The target is an mRNA interferase from Caulobacter sp. BK020.

Target sequence: MVTGGDVARGEVWLANFDPTIGREIQKTRPCVIVSPNELNTTVRTLLVVPMTTKGWVTSFRVPVVFNGKDGLLVPDQMRSIDRRRLRKKLGALAADELETLLGVVRTIFET

Starting nanobody, numbered sequentially rather than by an antibody scheme: DVQLVESGGGLVQPGGSLRLSCAASESNLSSKLMAWYRQGPGEQRELVAVIYPSGDTNYADSVKGRFTISRDNAKNMVYLLMSNLRPEDTAVYYCNRATNSPWGQGTQVTVSS

Predicted structure:
């Protein structure tokens, strides 16, 4: 029997984003769990920020190196997804990277 | 933490060029993701260019083709070569590690006739 592990904020998972429409990130991509752990243990859906190797640098995007690969966190495409879309845990962001990402997410919503 | 000091700003005519420098005290800066940001009057700080440890670079669309980020690992320096400058490039420019690191004082670039 496969025991599902808990997911935690800051973890990077491979997730399936299909189907999508328009310019939304498609297919199976890495993403960062950004929902707080209190919600991650009680609600089936998760808030995630996708990671891409392509895309334009903007004030709301965060460059990272993850598992030796150049990447870009795309909080402007943050999504709510069902945890069953998660395929494989790839690791976690460092604490300072996560704090940077969460700071940018907060800034996007400031008035 | 790494101490970063920006320099090389100044007043320049539209269409001109400047090279900004970012000095760092840490000897292995070459293993770090480094970036240039800018903040215009009354605006939020924005990411302008990034250089990865791999040597790959990426740029904001507004500066692509005009700005070049580079580094000299032996001198532990990062540069931003700005060409074909426009009045909208006027800002204070900062270098940083693109993570939760303290900001320096920056260097002012003013593009004005």
């Amino acid at each position: 029997m496969v025991t599902g592990g808990d997911v935690a904020r800051g973890e990077v998972w491979l997730a399936n984003f299909d189907p999508t429409i328009g310019r939304e990130i498609q297919k199976t991509r890495p993403c960062v769990i950004v929902s707080p752990n209190e919600l991650n243990t009680t609600v089936r859906t998760l808030l995630v920020v996708p990671m891409t190797t392509k895309g334009w640098v903007t004030s709301f995007r965060v460059p990272v190196v993850f598992n030796g690969k150049d990447g870009l966190l795309v909080p402007d495409q943050m999504r709510s997804i069902d945890r069953r879309r998660l395929r494989k845990k790839l690791g976690a962001l460092a604490a300072d990277e996560l704090e940077t990402l969460l700071g940018v997410v907060r800034t996007i919503f400031e008035t | 933490d790494v101490q970063l000091v920006e320099s090389g700003g100044g007043l320049v005519q539209p269409g001109g060029s400047l090279r900004l420098s970012c000095a760092a005290s840490e000897s292995n800066l070459s293993s770090k993701l480094m970036a240039w940001y800018r903040q215009g009057p009354g605006e939020q700080r924005e990411l302008v260019a990034v250089i990865y440890p791999s040597g790959d670079t990426n740029y904001a669309d507004s500066v692509k083709g005009r700005f070049t980020i580079s580094r000299d690992n032996a001198k532990n320096m990062v540069y931003l070569l700005m060409s074909n400058l426009r009045p909208e490039d006027t800002a204070v420019y900062y270098c940083n590690r693109a993570t939760n690191s303290p900001w320096g004082q920056g260097t002012q670039v003013t593009v004005s006739s």

All structures and effects described here are computed, and none has been confirmed by experiment.

## Mutant 1: Y52K/N100I

In the starting binder, Y52 in CDR2 lies against target P63 and D70 and hydrogen bonds to the backbone of target G71. N100 in CDR3 touches target D96 and makes a backbone-mediated hydrogen bond with target T100. Swapping both is expected to reduce affinity sharply. The model cannot place the mutant with confidence, and the loss cannot be assigned to either swap from this result.

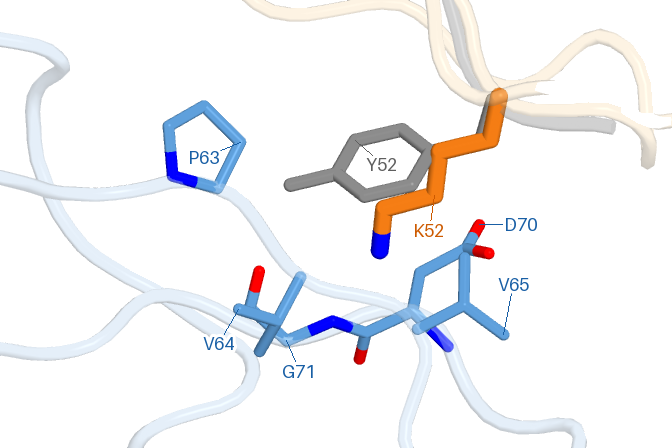
Y52K laid onto the earlier pose near target P63, D70 and G71, with the old side chain gray, the new one orange and target residues blue. Here and below, any dashes link polar atoms that lie close in one sampled model; the text counts only contacts that most of the models share.

## Mutant 2: N58L

Binder N58, in CDR2, hydrogen bonds to the backbone of target G55 and rests on V57. With leucine here, the design is more likely to bind, by the model. L58 gives up the hydrogen bond, keeps V57 and reaches target L72. Covering these nonpolar side chains is probably worth more than a polar bond that water could also supply. This mutant becomes the current lead.

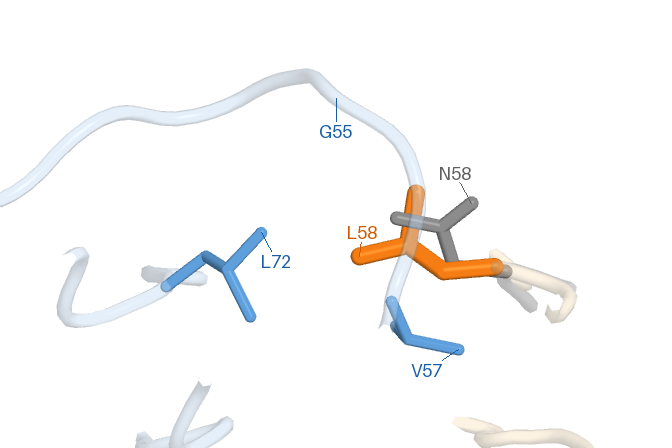
N58L with target G55, V57 and L72.

## Mutant 3: Y52K

This time the lysine swap is made alone, removing the binder tyrosine that contacts target D70 and bonds to the G71 backbone. Affinity is expected to fall steeply, and no reliable pose emerges. Lysine could in principle pair with D70, but a flexible, charged chain seems a poor substitute for a flat ring that holds a hydroxyl in place.

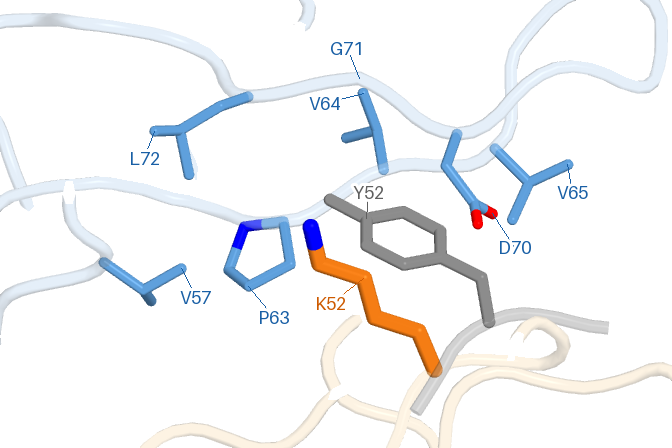
Y52K among target P63, V65, D70 and G71.

## Mutant 4: Y52Q/T99L

Glutamine replaces binder Y52, the partner of target D70 and G71, while leucine replaces CDR3 residue T99, which leans on target E97. By the model, this mutant is far less likely to bind. Its placement is uncertain. Glutamine can hydrogen bond but has no ring, so losing the tyrosine is a plausible cause, though T99L may contribute.

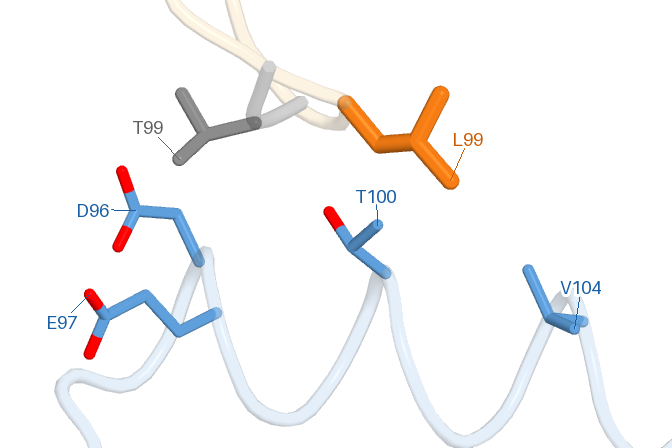
T99L laid onto the earlier pose, near target D96, E97 and T100.

## Mutant 5: S54R/T99I

Binder S54, in CDR2, hydrogen bonds to target D70, and binder T99 sits against target E97. The pair of swaps is expected to reduce affinity greatly. The prediction settles on no trustworthy complex. Arginine complements the charge of D70 but may be too long for a spot that serine fits; its effect is not separated from that of T99I.

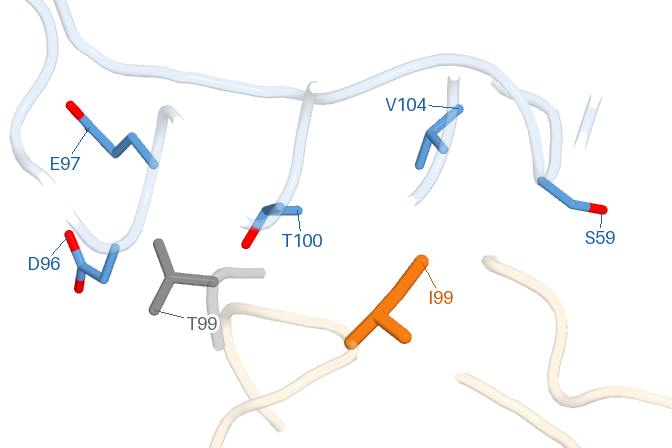
T99I laid onto the earlier pose, beside target D96, E97 and T100.

## Mutant 6: Y52F/T99I

Phenylalanine removes only the hydroxyl from binder Y52, which meets target D70 and bonds to the G71 backbone. Binder T99, next to target E97, again becomes isoleucine. The mutant is less likely to bind than the current lead, by the model. F52 lies against target P63 and D70 without the G71 bond, and I99 only grazes target T100. The ring may be enough to hold the pose while the hydroxyl adds strength, although either swap could account for the drop.

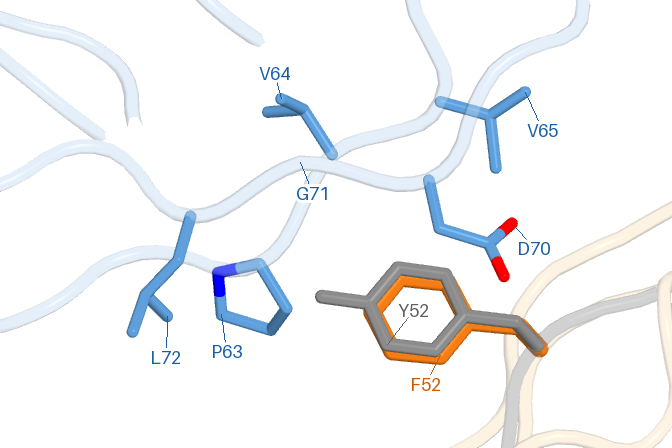
Y52F with target P63, D70 and G71.

## Mutant 7: A98Y

A98, in the binder's CDR3, makes only glancing contact with target P63 and T100. Tyrosine here is expected to leave affinity about the same. Y98 hydrogen bonds to the backbone of target R61 and fits against V62, P63 and T100, while binder Y52 picks up target V65. The added contacts do not explain the flat result, and the swap is not carried forward.

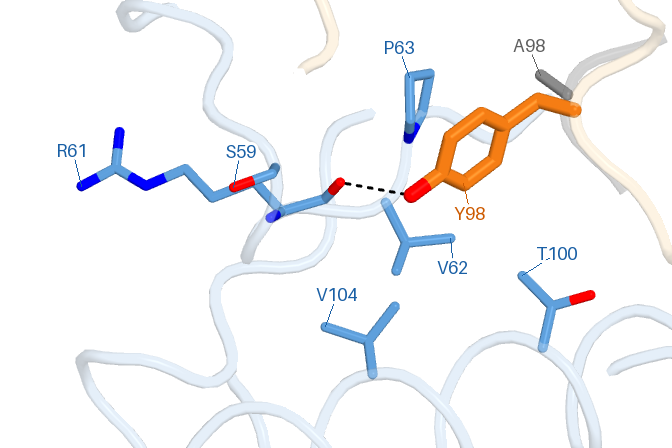
A98Y with target R61, V62, P63 and T100.

## Mutant 8: L58S

Binder L58 covers target V57 and L72. Shortening it to serine is expected to reduce affinity. S58 merely brushes target G55 and V57 and no longer reaches L72. Together with the asparagine comparison, this suggests that the position needs a nonpolar side chain long enough to span V57 and L72.

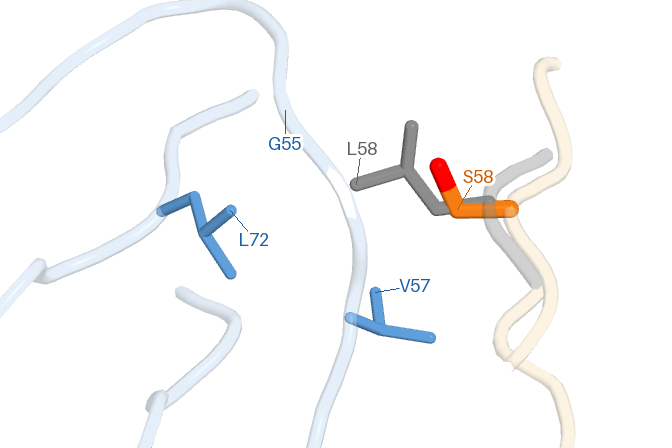
L58S with target G55, V57 and L72.

## Mutant 9: S54N

Asparagine takes the place of binder S54, whose hydroxyl bonds to target D70. The model makes this mutant much less likely to bind and offers no dependable pose. Since asparagine can also donate a hydrogen bond, polarity alone appears insufficient. The small size or exact reach of serine probably matters.

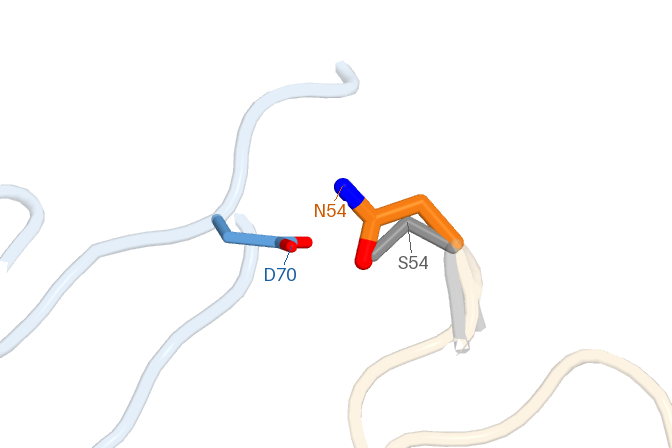
S54N laid onto the earlier pose, next to target D70.

## Mutant 10: L33H

L33, in the binder's CDR1, lies along the target strand at P63, V64 and V65. A loss of affinity is expected with histidine. H33 still meets P63 and V64 and adds a hydrogen bond to the P63 backbone, but it loses V65. The new bond probably does not repay the cost of putting a polar ring on a nonpolar surface.

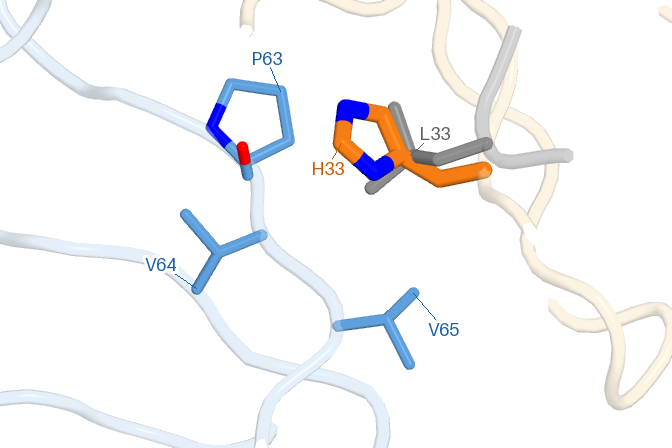
L33H with target P63, V64 and V65.

## Mutant 11: D56N

Binder D56, in CDR2, sits close to target D70, bringing negative charges together. The swap to asparagine is expected to enhance affinity. N56 hydrogen bonds to D70. The likely reason is that an amide of nearly the same shape removes the repulsion and supplies a donor for the carboxylate. The current lead now carries D56N/N58L.

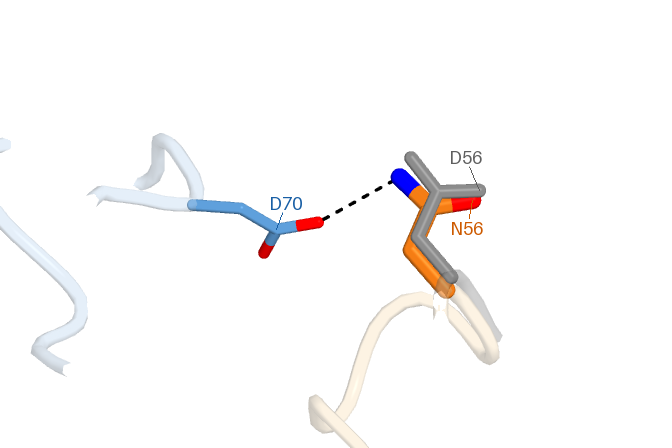
D56N with target D70.

## Mutant 12: L33I

Isoleucine replaces binder L33, which contacts target P63, V64 and V65. By the model, the mutant is about as likely to bind as the current lead. I33 touches the same residues, although binder P53 loses its contact with V65. This stretch seems to accept either aliphatic shape, and leucine stays.

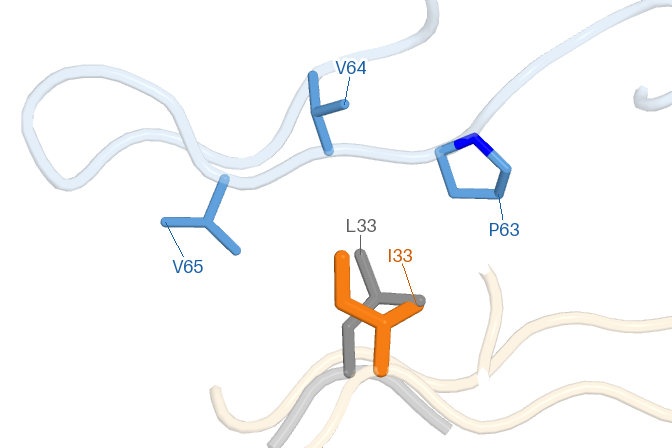
L33I with target P63, V64 and V65.

## Mutant 13: S54L

Here binder S54, the hydrogen bond partner of target D70, becomes leucine. A large reduction in affinity is expected. The model finds no convincing arrangement of the chains. Leucine is bulkier and cannot bond to the carboxylate, so the result fits the idea that this site needs a small donor.

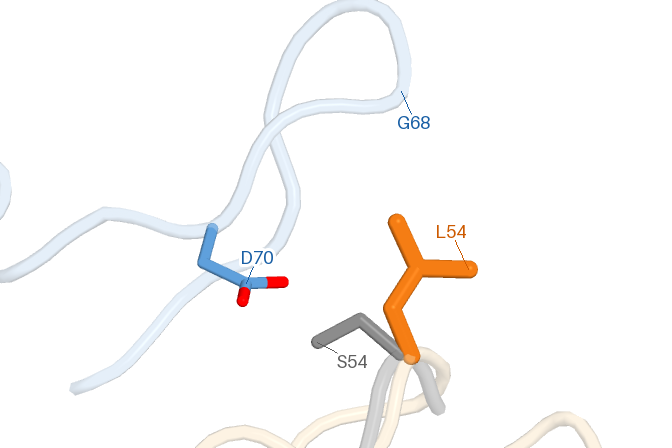
S54L laid onto the earlier pose, near target G68 and D70.

## Mutant 14: S54R/T99I

This pair is now tried on the lead containing N56. Binder S54 bonds to target D70, and binder T99 lightly touches target D96, E97 and T100. The mutant is far less likely to bind, by the model. In its pose, R54 only skims target G68 and D70 and forms no salt bridge, while I99 rests on target T100. The other swaps at binder position 54 make the loss of serine the likelier cause, though arginine is not tested alone.

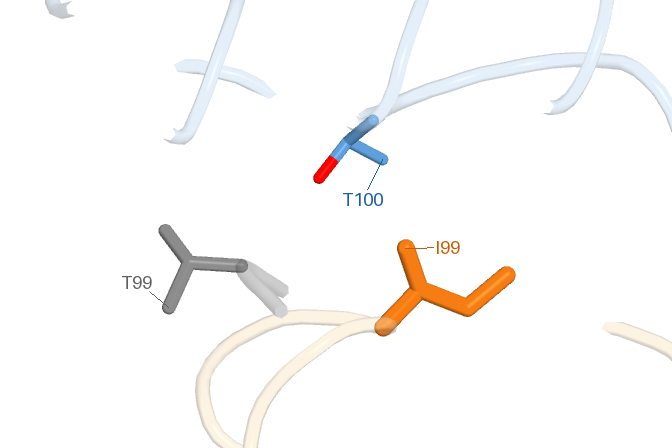
T99I beside target T100, with the old binder laid onto the new pose.

## Mutant 15: Y52L

Leucine replaces binder Y52, which lies on target P63 and D70 and bonds to the G71 backbone. This is expected to reduce affinity severely, and the mutant has no well-defined pose. Nonpolar bulk alone is apparently not enough: leucine has neither the flat face nor the hydroxyl of tyrosine.

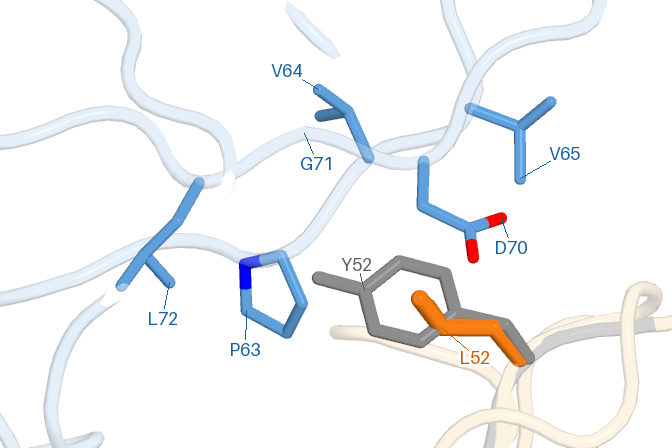
Y52L laid onto the earlier pose, among target P63, V65, D70 and G71.

## Mutant 16: A98Y/T99P

In the current lead, binder A98 contacts target P63, and binder T99 sits loosely by target D96, E97 and T100. Together, these CDR3 swaps are expected to enhance affinity. Y98 lies against target V62 and P63, and P99 settles on target T100. Binder framework residue L47 leaves P63, gaining contact with target T58 and a backbone-mediated hydrogen bond with S59.

Proline may stiffen the loop in a shape that suits the tyrosine. However, T99P is not tested alone, and the neutral result for A98Y comes from an earlier lead, so the credit belongs to the pair. Both swaps join the current lead.

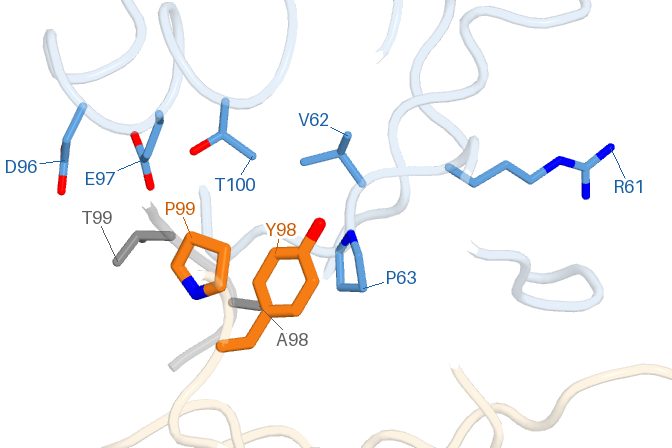
A98Y/T99P with target V62, P63, E97 and T100.

## Mutant 17: Y52L/Y98D

Binder Y52 now touches target P63, V65 and D70 and bonds to the G71 backbone, while binder Y98 covers target V62 and P63. With both replaced, the design is much less likely to bind, by the model. It cannot be docked with confidence. Y52L alone has a similar effect on the previous lead, so little can be learned about Y98D, even though a charge seems ill suited to that nonpolar patch.

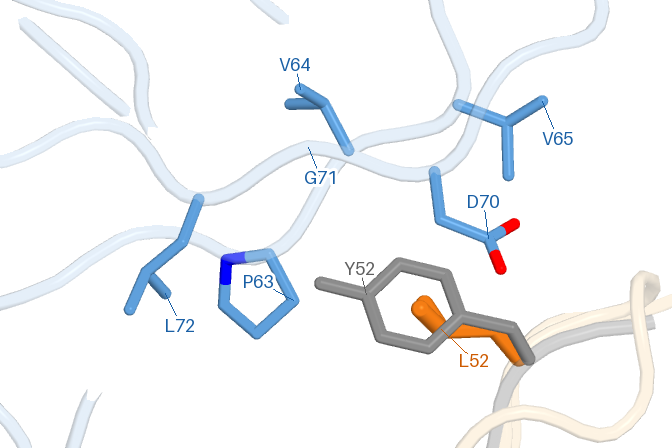
Y52L laid onto the earlier pose, near target P63, V65, D70 and G71.

## Mutant 18: V50A

Binder V50, in CDR2, rests on target P63. Trimming it to alanine is expected to reduce affinity greatly. A50 still touches P63, but the surroundings shift. Binder L47 returns to P63 and loses target T58 and the bond with S59, binder L58 loses target L72, and binder P99 gains target E97. Valine may act as a spacer that holds its neighbours in position. The swap is not kept.

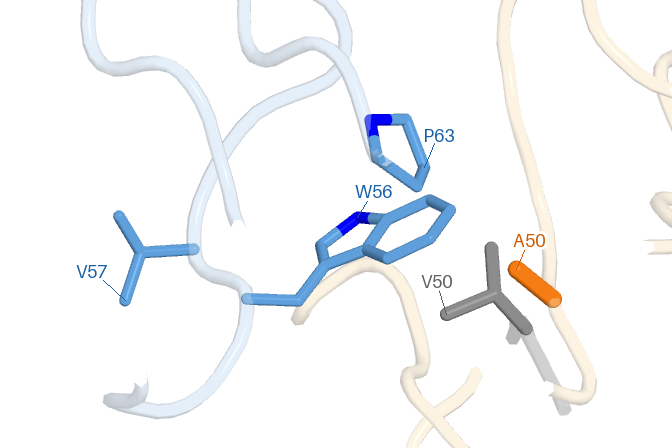
V50A with target W56, V57 and P63.

## What the predictions favor

The best design is mutant 16, which carries D56N/N58L/A98Y/T99P. It has a confidently modelled interface and is far more likely to bind than the starting nanobody, by the model.

Final sequence: DVQLVESGGGLVQPGGSLRLSCAASESNLSSKLMAWYRQGPGEQRELVAVIYPSGNTLYADSVKGRFTISRDNAKNMVYLLMSNLRPEDTAVYYCNRYPNSPWGQGTQVTVSS

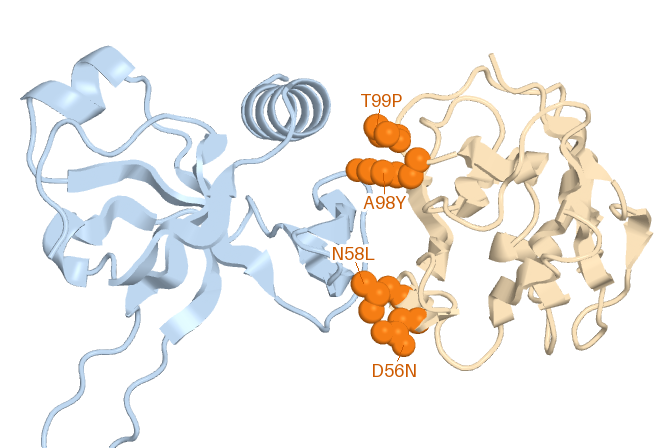
The final complex, with the target pale blue, the binder pale orange and side chains that differ from the start as orange spheres.

The predictions favor nonpolar cover over target V57, L72 and the strand from V62 to V65. On the binder, that means leucine at 58, valine rather than alanine at 50, and leucine or isoleucine at 33. In CDR3, Y98 and P99 are favored as a pair, meeting target V62, P63 and T100. Binder L47, P53, Y59 and D61 also contact the target, but their preferences are untested.

Around target D70 and G71, the model favors closely fitted hydrogen bonding groups. Binder position 52 needs tyrosine, with its ring on P63 and its bond to the G71 backbone. Serine at 54 and neutral asparagine at 56 both bond to D70.

The choices predicted to cost affinity are a negative charge at binder position 56, larger side chains at 54, loss of the ring at 52, a smaller side chain at 50, and polar residues at 33 or 58. A new hydrogen bond is not favored where it comes at the price of nonpolar contact.